# A nanobody against a DUF2267 domain protein

The surface this nanobody covers on its target, a DUF2267 domain-containing protein from Hyphomicrobiales, is made of helices and flanking loops rich in methionine, glycine and other nonpolar residues.

Target sequence: MQDVLNRIAAETGLTPEKAMEAVGHILNYMKNEATDPAVETMIAETPGAEAAMASAGGGGMMGSVMGAFGGGIMALGAKLMGMGLDMGQIRMIATELVTYAKANAGAETVDRVIATTPGLSQFA

Starting nanobody: EVQLVESGGGLVRAGGSLRLSCAASLRDPDDVILGMGWFRQDPGKEREFVAAIYWIFGYKSYPDSVKGRFTISKDNARNAVYLQMNNLKPEDTAVYYCAVGIFNRRTKEVYLYWGQGTQVTVSS

Backbone model:
């Protein structure tokens, strides 16, 4: 994962530590929102995933955006933008993470995860 | 403060079409749109989710009741969303409300704003 974090840092201006935090926010989103249990396999088989998820711990001071209006994806956006990222950088980080996860956990497993996670099906 | 301008409601016969528009006026340069969408409400009933589009990953969401008949789209330059409503049924009669989720970079909070609503009436 260190090579992925270094590429993200270079492309975004984040430190590698902040890049790890950003990756962790996306992984936590996938774990919380994916409806296919393959998400647990993907996390277990992707080196550095659990460490990144742990580094992204700590509740934000985010306001409550309720239920039906896509609270999960807006919360993810708020967390990442709170780190200073824009939409293009967020998309690039998601692309890097998905590519890395496919190389480690297999494309079939990851495709099942992103197909069942709101907003991620485009990365298949 | 964010203001929403809605248009496009009216009276139409069953089987007809309408297109709703909603534009967000952002005055604070720290405000960023995370998502916009539509809800509808009949008198005496709870507000029902109709459609949303999110700036994060371009994700679109619809309930089964409108899927295939309604299409949401956005215009980033105008901070606007459009709801194309085809094959309208009497059951689609309601007040339609635009909503926007805003992340403010300075406060690090998410805010939800609602339009005043526009009446859609579908006659038999």

Numbering runs sequentially along each chain, not by an antibody scheme. Each trial edits the template, the best nanobody so far, and is compared with it. All structures and outcomes are computed by comparing modelled interfaces, not measured.

## CDR3 and CDR2

What follows from A to Y at position 99 with K to Y at position 108, both in CDR3?

Prediction: The pair is very damaging. A99 rests against target F69 and K108 hydrogen-bonds to the backbone of target G82, but the variant cannot be placed reliably. Crowding or a lost bond could be responsible; the edits cannot be separated.

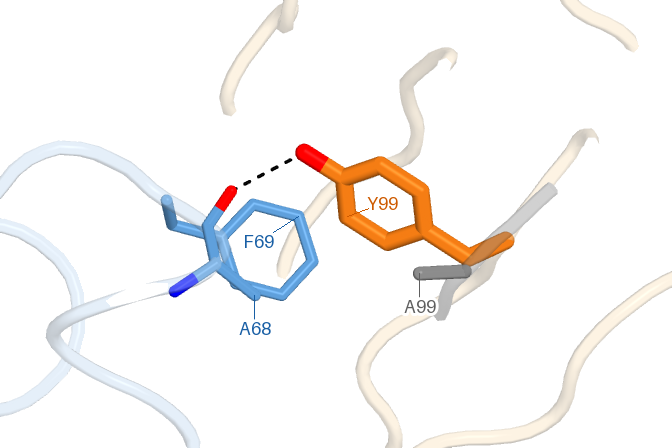
A to Y at position 99 near target A68 and F69, with the old side chain gray, the new one orange and target residues blue. Dashes in these pictures mark polar contacts in a single prediction; the description keeps to bonds found in a majority of the models.

How does W to Y at position 55, in CDR2, fare?

Prediction: It ranks better and enters the template. W55 lies against target M87, whereas the smaller tyrosine only grazes it. The contacts do not explain the gain.

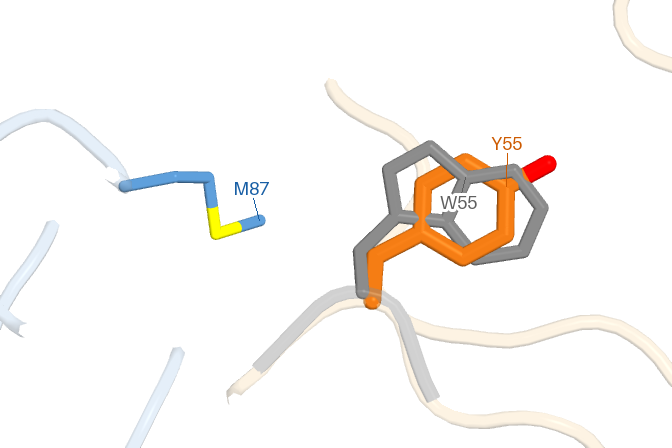
W to Y at position 55 beside target M87.

What about I to K at position 56, next door?

Prediction: This ranks far worse. I56 nestles against target I73, G77 and M87, and with lysine no dependable pose emerges. Burying a charge in such a greasy patch is probably costly.

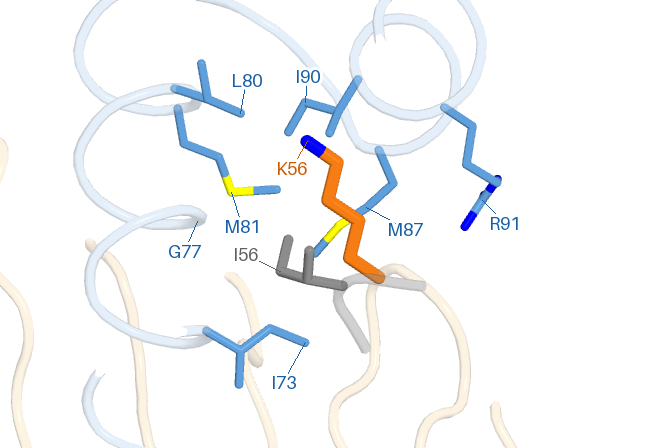
I to K at position 56, overlaid on the earlier pose, near target I73, G77 and M87.

## CDR1 and its CDR2 neighbours

What comes of I to Y at position 33, in CDR1, with Y to S at position 54, in CDR2?

Prediction: Together they are very harmful. Position 33 skims the target either way. Serine keeps contact with target I73 and M74 but loses Y54's packing and backbone hydrogen bonds at target F69 and G70. That makes it the likelier cause, though it is not tested alone.

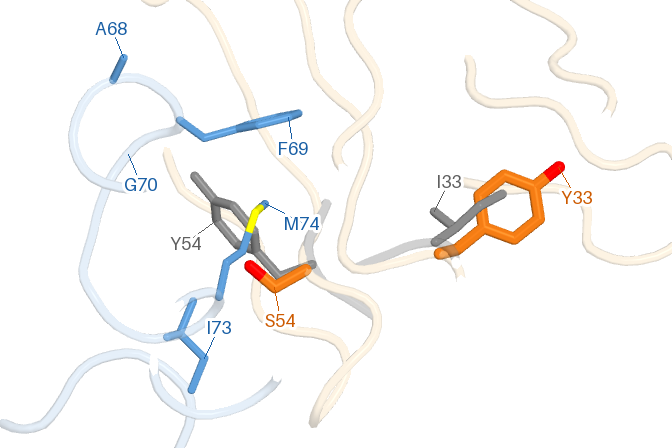
Y to S at position 54 and I to Y at position 33, with target F69, G70, I73 and M74.

How does the interface respond to L to Y at position 34, in CDR1?

Prediction: The edit is severely damaging. L34 fits against target M74 and G77, while the tyrosine variant has no trustworthy placement. A rigid ring may be too bulky this close to the helix.

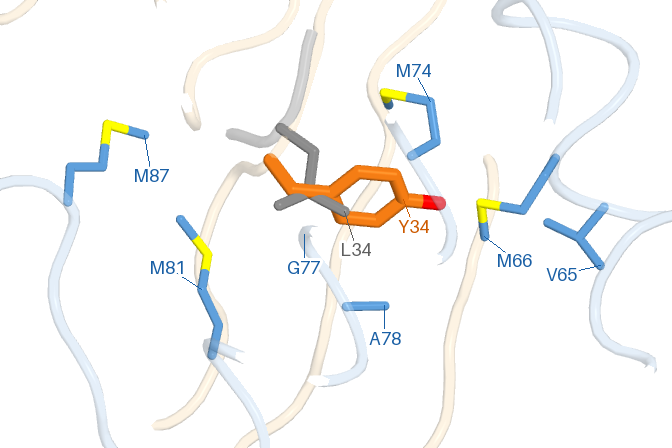
L to Y at position 34 near target M74, G77 and A78.

What if L to Y at position 34 comes with I to M at position 56?

Prediction: The combination ranks far worse. Both original side chains meet target G77, and again the pose is uncertain. Y34 does this alone, so little can be learned about M56.

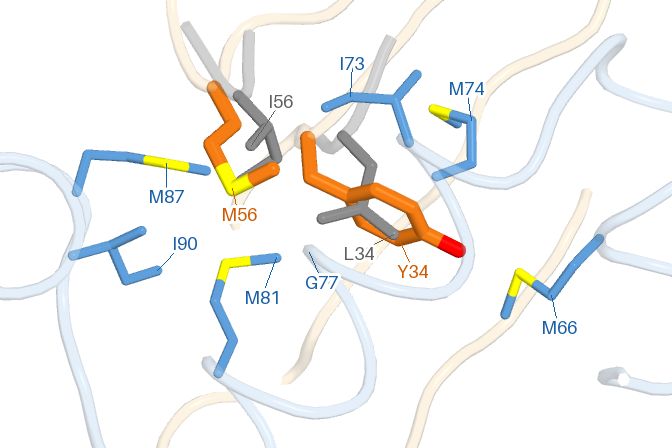
I to M at position 56 and L to Y at position 34, with target I73, M74, G77 and M87.

And L to M at position 34?

Prediction: It is tolerated, with no gain, so leucine stays. Methionine keeps target M74 and G77 and adds A78, although some contacts elsewhere lapse, including Y54's bond to target F69. A flexible nonpolar chain seems able to adapt here.

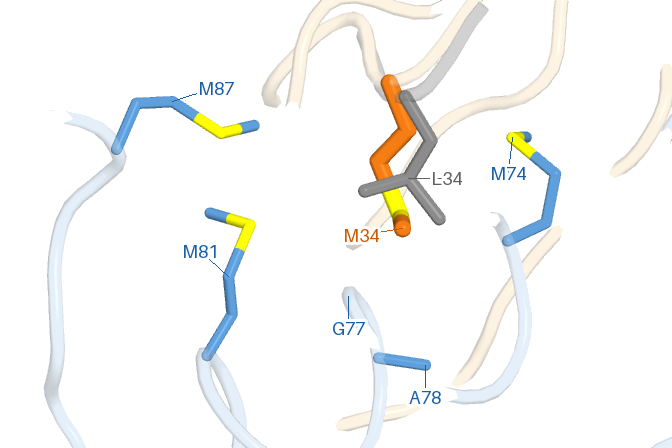
L to M at position 34 beside target M74, G77 and A78.

## Across the three loops

What does V to P at position 110, in CDR3, do?

Prediction: It is harmless but no improvement, and is not kept. Valine touches target M62 and M66; proline touches V65, M66 and A78. Nearby residues gain contacts while Y54 loses target G70, perhaps an even trade.

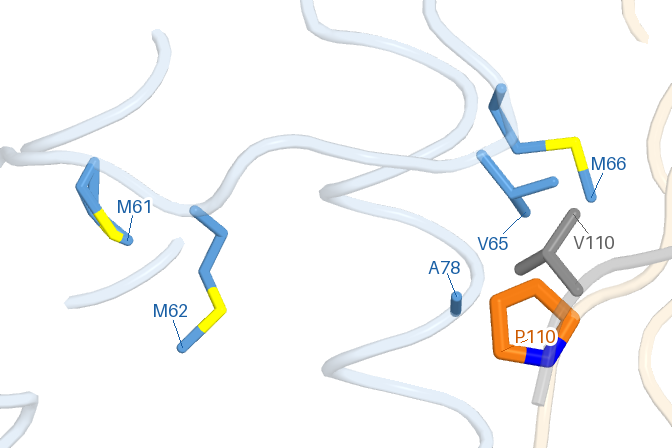
V to P at position 110 with target M62, V65, M66 and A78.

Where does G to A at position 35, in CDR1, lead?

Prediction: The edit is advantageous and is carried forward. Glycine hardly reaches target F69 and M74, whereas alanine sits against both, its methyl group plausibly filling a small gap. Binder F39 and L112 also gain target A68, though Y54 loses its bond to F69.

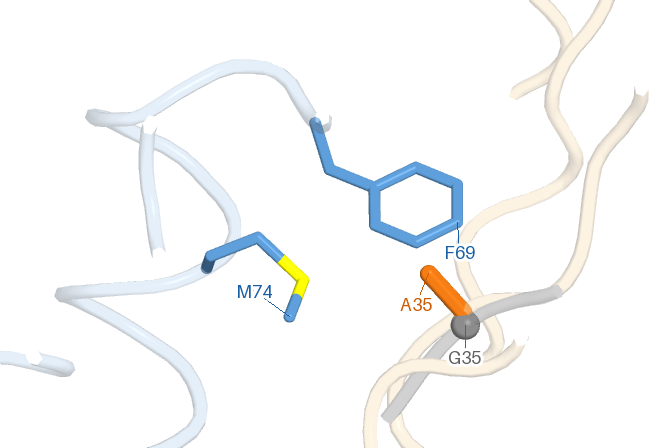
G to A at position 35 beside target F69 and M74.

How about L to W at position 34 with K to Y at position 108?

Prediction: These rank far worse. Leucine's fit against target M74 and G77 gives way to an unresolved pose. Tryptophan may crowd the helix as tyrosine seems to, but the edit at 108 could also contribute.

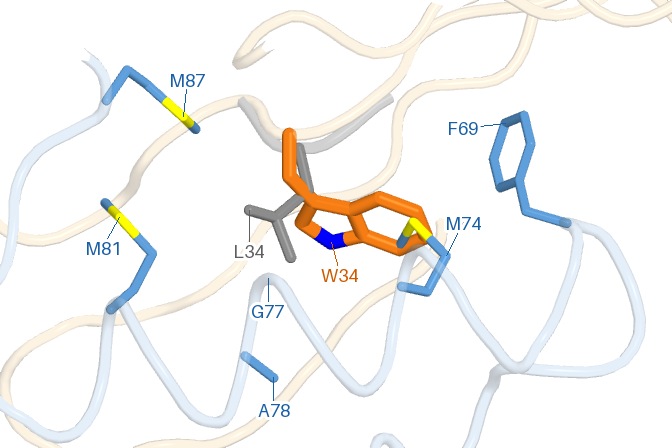
L to W at position 34, overlaid on the earlier pose, near target M74, G77 and A78.

What is the effect of L to R at position 34?

Prediction: It is strongly harmful, and no reliable complex is modelled. Arginine is long and charged, and leucine's partners, target M74 and G77, offer no opposite charge. The site appears to need modest size and nonpolar character.

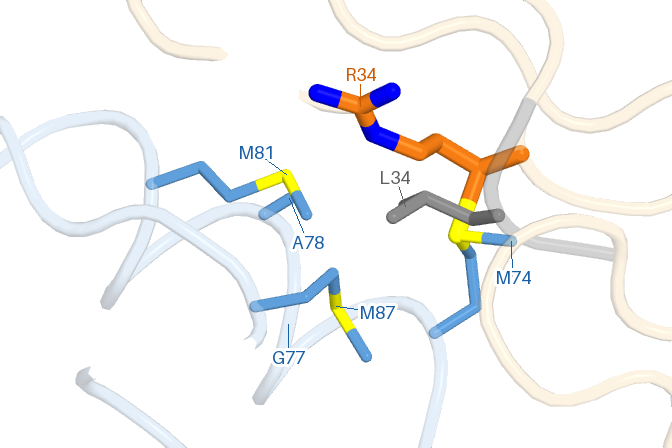
L to R at position 34 near target M74, G77 and M81.

What happens with I to L at position 56?

Prediction: The ranking is about level, and isoleucine stays. Leucine retains target I73, M87 and I90 and exchanges G77 for L76, which binder F57 stops touching. Either aliphatic shape seems to suit this patch.

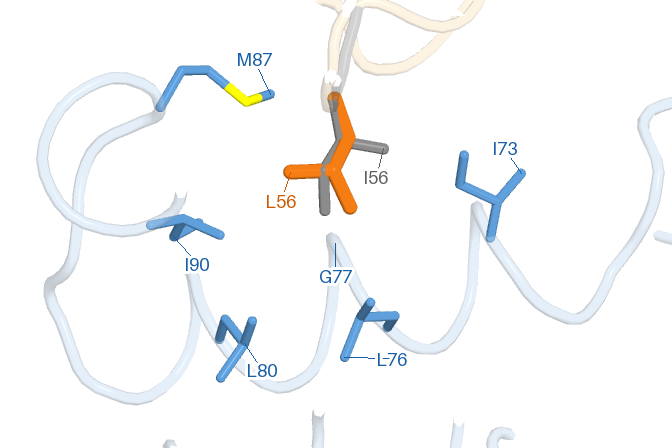
I to L at position 56 among target I73, L76, M87 and I90.

## Around the target's F69 loop

How do Y to P at position 111 and L to E at position 112, in CDR3, fare?

Prediction: The pair is helpful, and both join the template. Y111 brushes target V65, while proline has no lasting contact. Glutamate keeps leucine's contacts with target A68 and F69, adds G67, and hydrogen-bonds to the backbone of A68 and F69. Y54's bond moves from target G70 to F69. A carboxylate suits exposed backbone NH groups, but proline may also help by stiffening CDR3, so the credit cannot be divided.

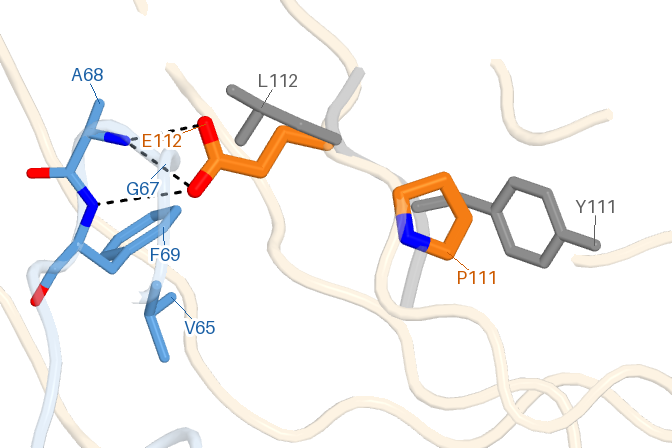
L to E at position 112 and Y to P at position 111, with target V65, G67, A68 and F69.

What does Y to R at position 54 bring?

Prediction: It ranks far worse. Tyrosine bonds to the backbone of target F69 and lies against F69, I73 and M74; with arginine the pose is in doubt. A flexible, charged chain is probably a poor substitute among these nonpolar groups.

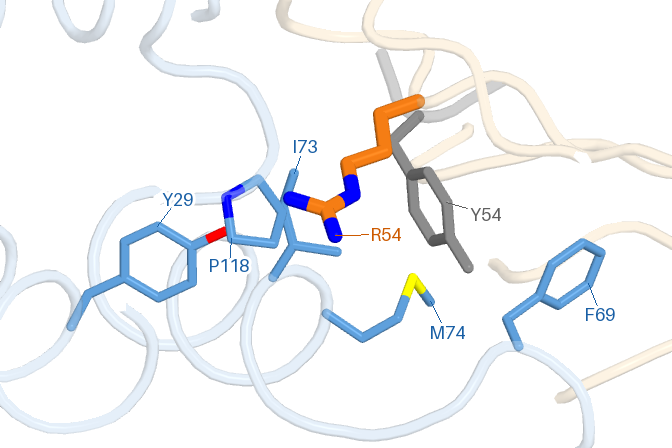
Y to R at position 54, overlaid on the earlier pose, near target F69, I73 and M74.

And A to M at position 35?

Prediction: This is very damaging. Methionine keeps target F69 and M74 and adds M66, but L34 loses target G77, and E112 loses target G67 and its bond to A68. The gap seems large enough for a methyl group, with a longer chain displacing its neighbours.

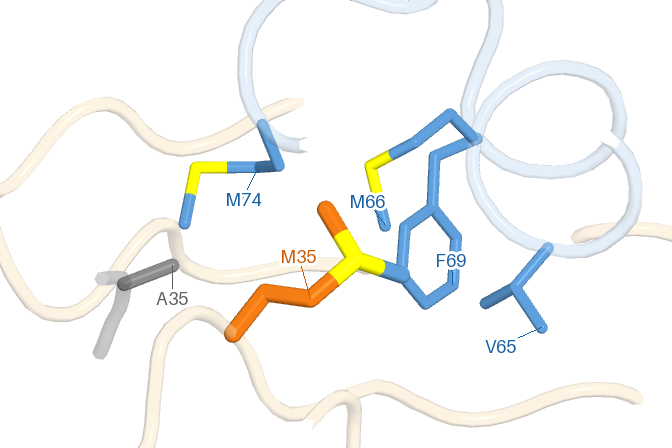
A to M at position 35 with target M66, F69 and M74.

How does Y to L at position 54 compare?

Prediction: Its ranking is much worse. Leucine touches only target I73, giving up F69, M74 and the hydrogen bond. Nonpolar character alone apparently cannot replace tyrosine's reach and hydroxyl.

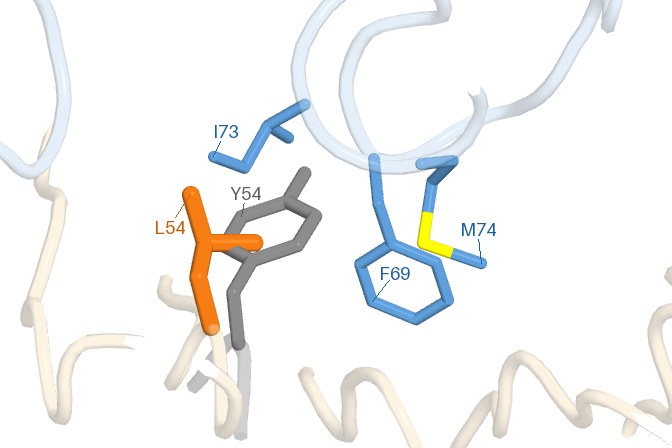
Y to L at position 54 with target F69, I73 and M74.

What of Y to F at position 54 with Y to R at position 55?

Prediction: The two are markedly harmful. Phenylalanine preserves the contacts with target F69, I73 and M74 but cannot make the hydrogen bond. Arginine only skirts target M87, which Y55 by now rests against, and binder F57 loses target A94 and its backbone bond to Q122. The missing hydroxyl, the new charge or both may be responsible.

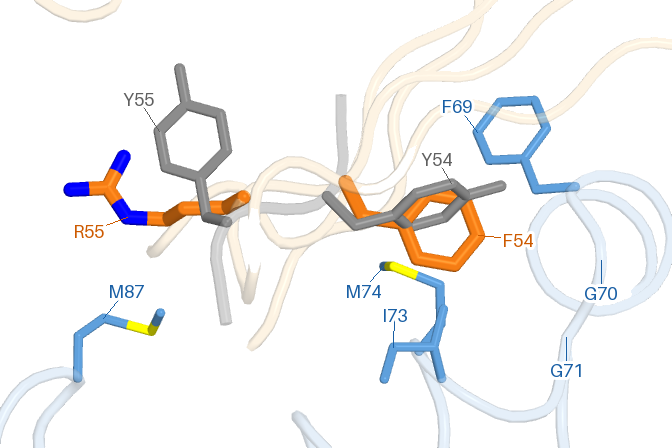
Y to F at position 54 and Y to R at position 55, with target F69, I73, M74 and M87.

## What the target wants

The best design carries G to A at position 35, W to Y at position 55, Y to P at position 111 and L to E at position 112. It ranks far better than the start, and its interface is predicted with confidence.

Final nanobody: EVQLVESGGGLVRAGGSLRLSCAASLRDPDDVILAMGWFRQDPGKEREFVAAIYYIFGYKSYPDSVKGRFTISKDNARNAVYLQMNNLKPEDTAVYYCAVGIFNRRTKEVPEYWGQGTQVTVSS

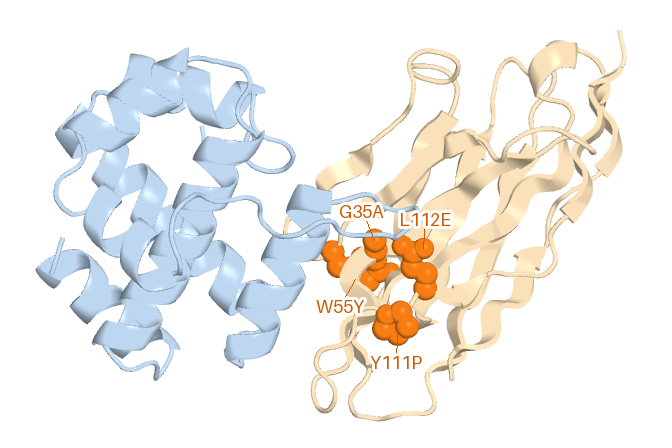
The final complex, with the target pale blue, the binder pale orange and side chains that differ from the start as orange spheres.

The predictions favor close nonpolar packing edged by hydrogen bonds to the target's backbone. Around target F69 and M74, that means tyrosine at binder position 54, alanine at 35, and glutamate at 112 paired with proline at 111. Along the helices, they favor leucine or methionine at 34, isoleucine or leucine at 56, and tyrosine over tryptophan at 55. Binder F57, Y59 and F103 supply further aromatic contacts, though no trial tests them.

The modelled outcomes argue against positive charge at 34, 54 or 56, aromatic bulk at 34, a long side chain at 35, and trading Y54 for a smaller residue.